The chemical problem at this site is that hydrophobic side chains lie right beside a run of acidic ones on a mostly helical surface, so a binder has to cover the former without stranding the charges of the latter. The target is a DUF507 domain-containing protein from Desulfuromonadales, possibly just one domain of it.

Target sequence: MRLNDEQIIRLANGVFDALSRSGQMTLKAEQGLVVARLAETIREDLAGEQGLDEEARKLLDAHLAKAPPGVDRQKLFIMIKQKLAQERGIEL

The starting minibinder has 79 residues and meets the target through its first two helices: SEGERAARIFINALTAGLDELDALLAELLGVEEDTEEKRRERRRFLARFARRQARRLGGPPPSPEEERAIEEGRPPPSQ

Co-folded model of the target and the binder:
């Protein structure tokens, strides 16, 4: 999943709207600051998945160097990514 | 504790607004023909976001029931 900066901000505003509708939110900071903090959390989630993809690609290349021809690259990539996510407690 | 209360309020609010957030995320991604795989990916992202944000607030993550509710697009089982 990939979102640009504008899209991340729009999603963060949507989350803020949900919080506002709950009526239980204690706002000690301005809306802009709350939205920025939410956007930061969203950005960190997306960056974590991207870092996992990069590492999974490195491991895939190492495995394919030793594997027989005809191995399904995409299936192997998904399996490696799932294993890395499990080892790091990241849910996909 | 204050962190636990804040995290619970956040999880409840996010879950209550889940349909709107899912629709917004689909729009942002430009989804035209929505598949079960695409919906599952969006819901997994929202569940992961909820866990991270709850931790940043200093509270426990969503319970397994709350995570399933987020992933399936259901209201929380109890409140």
């Amino acid at each position: 999943m990939r979102l640009n900066d504008e899209q991340i901000i729009r999603l963060a505003n949507g989350v803020f709207d949900a919080l506002s509708r709950s009526g239980q939110m204690t706002l000690k900071a301005e809306q802009g600051l709350v939205v920025a903090r939410l956007a930061e959390t969203i950005r960190e989630d997306l960056a974590g998945e991207q870092g996992l993809d990069e590492e999974a690609r490195k491991l895939l290349d190492a495995h394919l160097a030793k594997a027989p021809p005809g191995v399904d690259r995409q299936k192997l990539f998904i399996m490696i990514k799932q294993k890395l996510a499990q080892e790091r407690g990241i849910e996909l | 504790s204050e962190g636990e209360r804040a995290a619970r309020i956040f999880i409840n609010a996010l879950t209550a607004g889940l349909d709107e957030l899912d629709a917004l995320l689909a729009e942002l991604l430009g989804v035209e023909e929505d598949t079960e795989e695409k919906r599952r990916e969006r819901r997994r992202f929202l569940a992961r976001f909820a866990r991270r944000q709850a931790r940043r607030l200093g509270g426990p993550p969503p319970s397994p029931e709350e995570e399933r509710a987020i992933e399936e697009g259901r209201p929380p089982p109890s409140q």

All structures and binding effects here are computed and would need confirming at the bench. Each round makes substitutions in the baseline, meaning the best binder so far.

In round 1, the model says p.Phe45Met with p.Arg56Gln likely diminishes binding greatly. Both sit in helix 2. Met45 keeps target Met1 and Leu46 but trades Asp45 for Ile42. Gln56 still hydrogen-bonds to target Thr41 but loses the salt bridges to Glu40 and Glu44. The missing charge is a plausible cause, though the two effects cannot be separated.

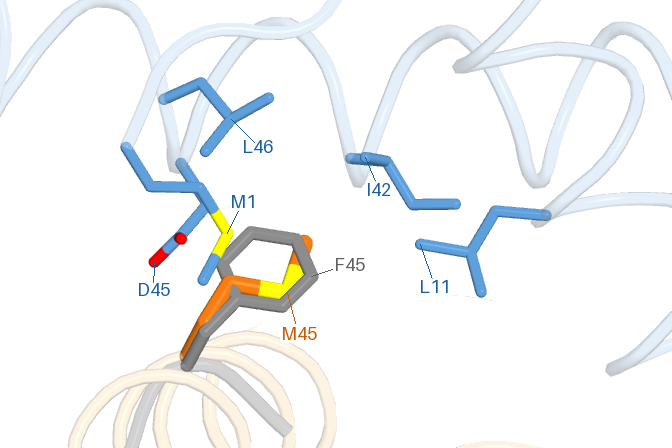
Binder p.Phe45Met near target Met1, Ile42 and Leu46, with the old side chain gray, the new one orange and target residues blue. The close-ups each come from a single predicted structure, whose polar contacts are dashed; only those that persist from model to model count as bonds in the text.

In round 2, with p.Leu21Lys and p.Gln53Glu, predicted recognition of the target is far poorer, and no reliable pose emerges. Leu21 normally rests on target Gly14 and Val15, and Gln53 on target Leu38 and Thr41. Burying charges against these uncharged patches is probably costly.

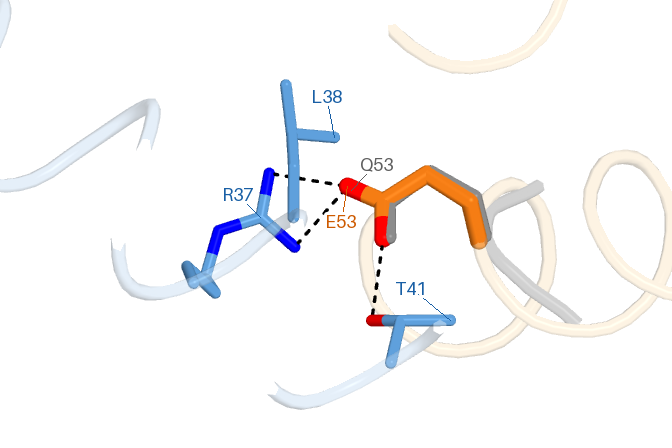
Binder p.Gln53Glu beside target Arg37, Leu38 and Thr41.

Round 3's p.Phe49Leu and p.Arg56Lys variant is predicted to bind more avidly than the baseline. Leu49 keeps target Thr41 and Ile42 while giving up Val15 and a backbone hydrogen bond to Asp45. Binder Phe10 now reaches target Val15 and Leu38, suggesting that the smaller leucine lets its neighbors settle. Lys56 loses target Glu40 but retains the Glu44 salt bridge and Thr41 hydrogen bond. Both substitutions carry forward.

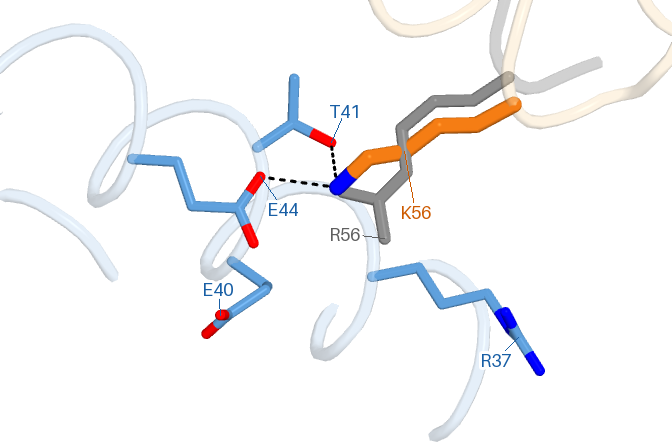
Binder p.Arg56Lys beside target Glu40, Thr41 and Glu44.

Going by the model, round 4's p.Val31Glu and p.Ile70Leu likely have little effect on binding. These positions, in a loop and helix 3 respectively, make no lasting target contact before or after. The baseline stays.

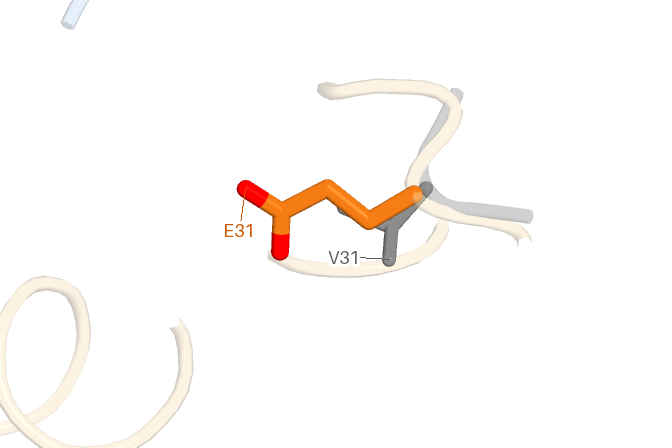
Binder p.Val31Glu, with no target residue close enough to draw.

With p.Phe10Asp, p.Phe45Leu and p.Lys56Leu in round 5, computed recognition is much poorer, and the binder cannot be placed confidently. Aspartate brings charge where Phe10 covers target Val15, Leu19 and Leu38, Leu45 alters the packing around target Met1, and Leu56 cannot pair with target Glu44. Any of these could contribute.

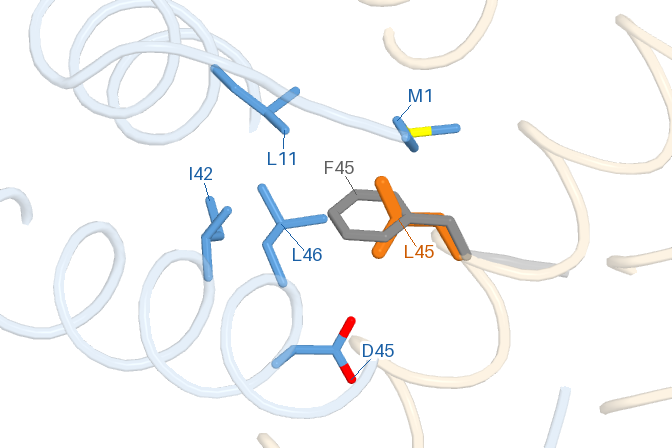
Binder p.Phe45Leu near target Met1, Leu11, Ile42 and Leu46.

Round 6's p.Gly3Pro and p.Ile70Leu variant is expected to bind about as well as the baseline. Neither the start of helix 1 nor this spot on helix 3 steadily touches the target in either version, and neither substitution is kept.

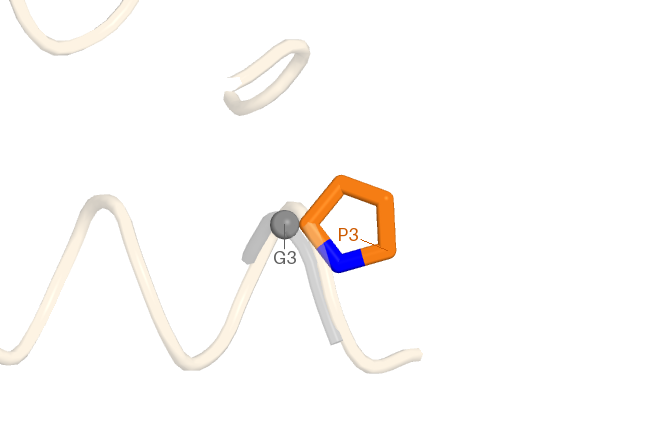
Binder p.Gly3Pro, with no target residue within drawing range.

In round 7, the model indicates that p.Leu21Phe with p.Phe45Arg sharply diminishes binding, leaving no dependable pose. Arginine puts a charge where Phe45 meets target Met1, Leu11, Ile42 and Leu46, all hydrophobic. The ring at binder position 21 may also crowd target Gly14 and Val15.

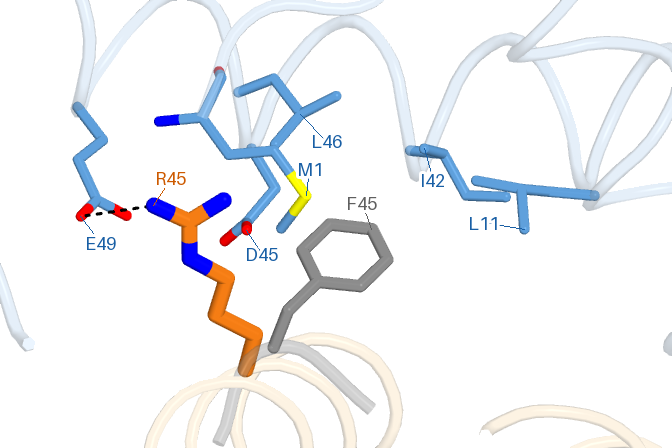
Binder p.Phe45Arg near target Met1, Leu11, Leu46 and Glu49.

For round 8's p.Leu24Tyr, p.Arg48Tyr and p.Arg51Val, modelled recognition is far poorer and the binding geometry is uncertain. The baseline's Arg48 pairs with target Asp45 and Glu49, and its Arg51 with target Glu91. Neither replacement can form salt bridges, and Tyr24 may fit poorly where leucine meets target Leu11.

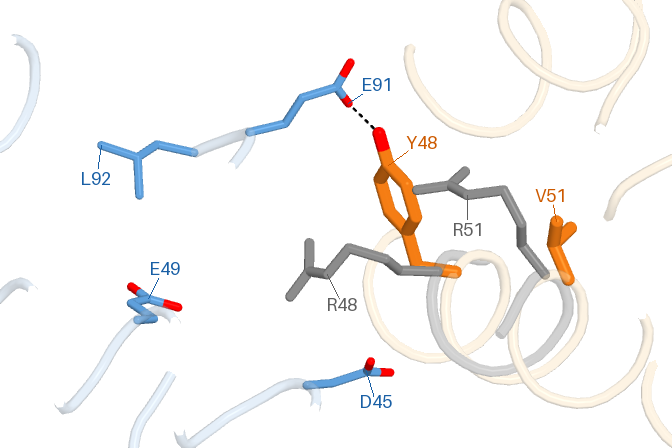
Binder p.Arg48Tyr and p.Arg51Val near target Asp45, Glu49, Glu91 and Leu92.

Round 9's p.Ile9Tyr, p.Ala13Phe and p.Leu29Tyr variant is predicted to bind far less avidly than the baseline. The original helix 1 residues touch target Gln24, Leu19 and the Met1/Leu3 pair, respectively. Three added rings may overfill that face, but there is no trustworthy pose to check.

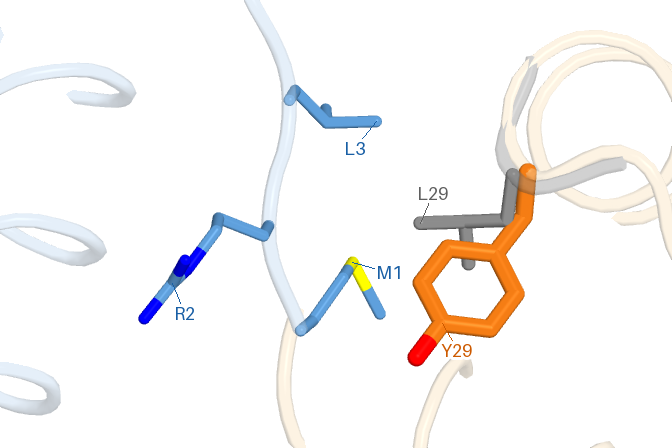
Binder p.Leu29Tyr beside target Met1, Arg2 and Leu3.

According to the model, p.Glu37Tyr with p.Arg52Trp in round 10 likely diminishes binding. Trp52 leans on target Glu91 but loses arginine's hydrogen bond to that backbone, its Thr41 contact and its Asp45 salt bridge. Tyr37, also in helix 2, only grazes target Gln74, so the lost polar contacts seem the likelier cause.

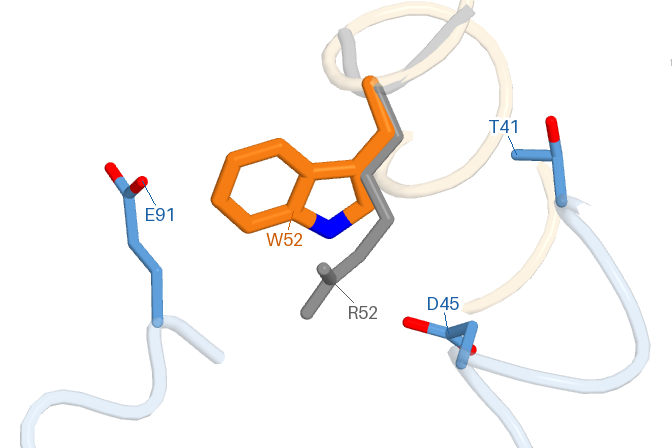
Binder p.Arg52Trp near target Thr41, Asp45 and Glu91.

In round 11's p.Leu29Ile and p.Gln53Leu variant, predicted recognition is poorer. Ile29 keeps target Met1 but loses Leu3. Leu53 touches target Leu38 and Thr41 but cannot supply glutamine's hydrogen bond to the threonine. Binder Phe10, Phe45 and Leu49 also lose some packing, which suggests a looser fit.

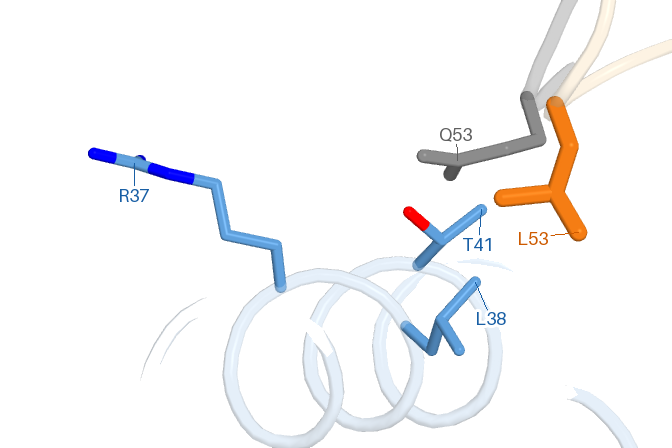
Binder p.Gln53Leu beside target Arg37, Leu38 and Thr41.

Round 12's p.Leu28Tyr and p.Gln53Trp variant is expected to bind much less avidly than the baseline. Tyr28 holds target Gln7 and Arg10 but loses Leu11. Trp53 keeps the hydrogen bond to target Thr41 and spreads onto Val15 and Ile42, while binder Lys56 loses its own bond to that threonine. The added bulk may come at its neighbors' expense.

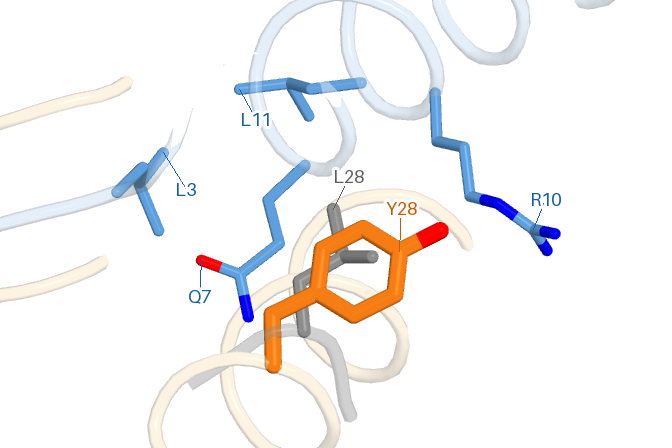
Binder p.Leu28Tyr near target Gln7, Arg10 and Leu11.

In round 13, the model suggests that p.Leu24Val with p.Phe45Glu severely diminishes binding, and it finds no convincing pose. Glu45 would put a carboxylate on hydrophobic surface near target Asp45, while the shorter Val24 may fall short of target Leu11.

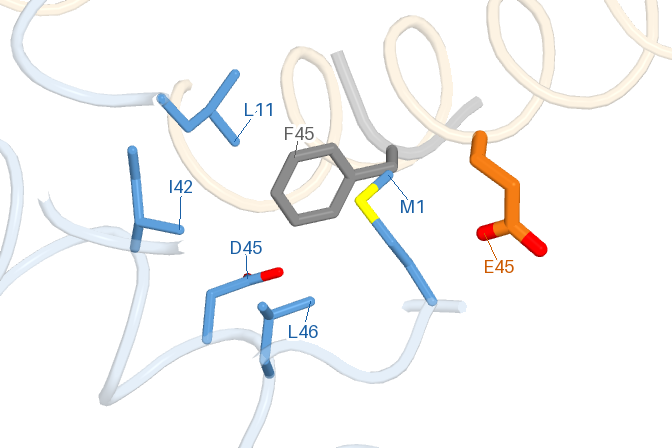
Binder p.Phe45Glu near target Leu11, Ile42, Asp45 and Leu46.

With p.Asp19Pro, p.Phe45Val and p.Arg52Lys in round 14, computed recognition is better. Position 19 in helix 1 has no steady target contact either way. Val45 keeps only target Met1, shedding Leu11, Ile42 and Leu46. Lys52 preserves the salt bridge to target Asp45 and the hydrogen bond to Glu91's backbone, shifting its packing from Thr41 to Glu91. These contacts do not explain the gain, but the ring appears dispensable here. All three substitutions join the baseline.

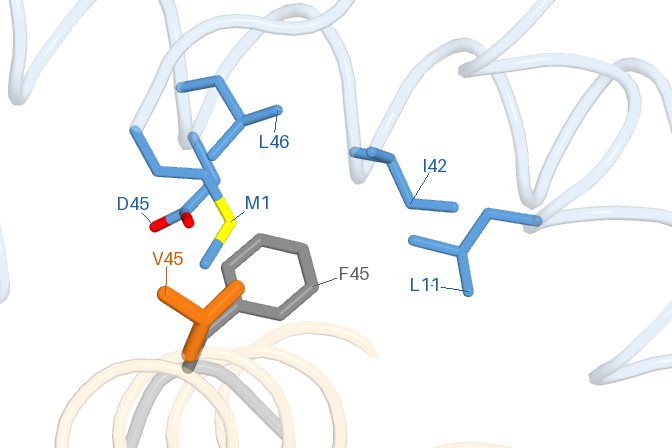
Binder p.Phe45Val near target Met1, Leu11, Ile42 and Leu46.

Round 15's p.Glu20Leu and p.Leu21Pro variant is predicted to bind far less avidly than the baseline. Pro21 abandons target Gly14 and Val15, which Leu20 merely brushes. The binder shifts, and its Phe10 and Leu24 lose target Leu19 and Leu11, respectively. Proline removes a packing side chain and, lacking a backbone NH, may also distort helix 1 here.

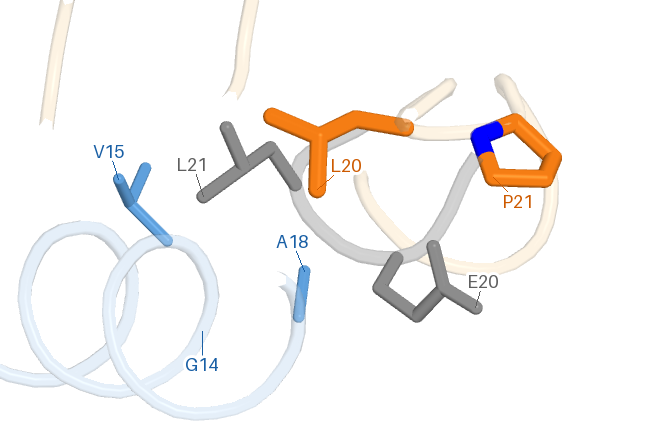
Binder p.Glu20Leu and p.Leu21Pro near target Gly14, Val15 and Ala18, with the old binder laid onto the new pose.

From what the model says, round 16's p.Ile9Tyr, p.Leu25Val and p.Arg42His likely diminish binding greatly. Tyr9 adds hydrogen bonds to the backbone of target Leu19 and Gln24, and His42 settles against target Met1. However, Val25 loses target Met1 and Leu3, binder Leu28 loses its Gln7 hydrogen bond and Leu11 packing, and binder Leu29 loses Met1. Loosening this end of helix 1 seems to outweigh the gains.

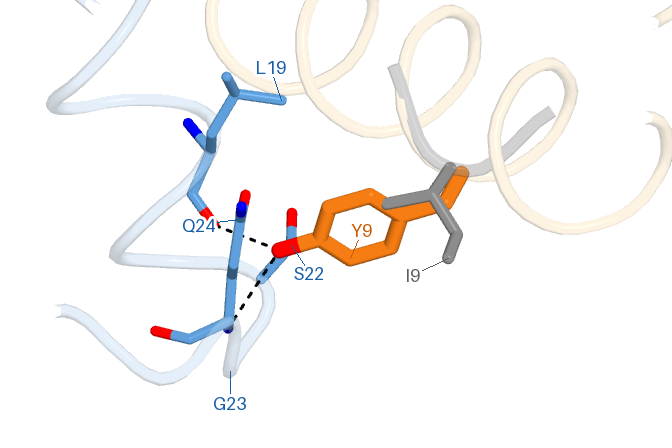
Binder p.Ile9Tyr beside target Leu19, Ser22 and Gln24.

In round 17, with p.Gly3Glu, p.Leu24Ile and p.Lys52Arg, predicted recognition is far poorer. Glu3 stays off the target, and Ile24 still meets target Leu11. Arg52 keeps target Asp45 but trades Glu91 for Thr41. Binder Leu25 also loses target Leu3, and binder Arg51 its hydrogen bond to target Leu92's backbone. These modest changes only partly explain so large a drop.

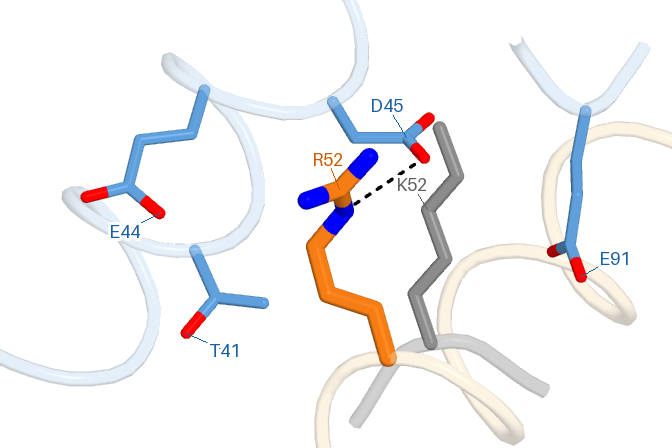
Binder p.Lys52Arg near target Thr41, Asp45 and Glu91.

The best design overall is the round 14 baseline, carrying p.Asp19Pro, p.Phe45Val, p.Phe49Leu, p.Arg52Lys and p.Arg56Lys. It has a confidently modelled interface and is predicted to bind far better than the start.

Final sequence: SEGERAARIFINALTAGLPELDALLAELLGVEEDTEEKRRERRRVLARLARKQARKLGGPPPSPEEERAIEEGRPPPSQ

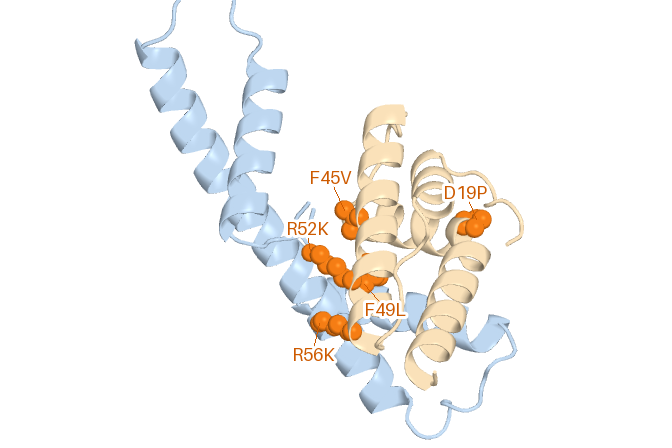
The final complex, with the target pale blue, the binder pale orange and side chains that differ from the start as orange spheres.

For this target, the predictions favor a hydrophobic face on binder helix 1. Ile9, Phe10 and Ala13 cover the area around target Leu19 and Gln24, and leucines at binder positions 21, 24, 25, 28 and 29 run from target Val15 past Leu11 to Met1 and Leu3.

On binder helix 2, they favor modest aliphatic side chains at Val45 and Leu49, and Gln53 as a hydrogen-bond partner for target Thr41. Positive charges at binder positions 48, 51, 52, 55 and 56 meet target Glu44, Asp45, Glu49 and Glu91, with lysine at 52 and 56 in the best combination.

Because substitutions always come in groups here, these single-position preferences are inferences. With that caveat, the predictions argue against charges on the hydrophobic face, neutral replacements for the salt-bridging residues, new bulky aromatics in the interface, and proline or beta-branched residues in place of helix 1's contacting leucines.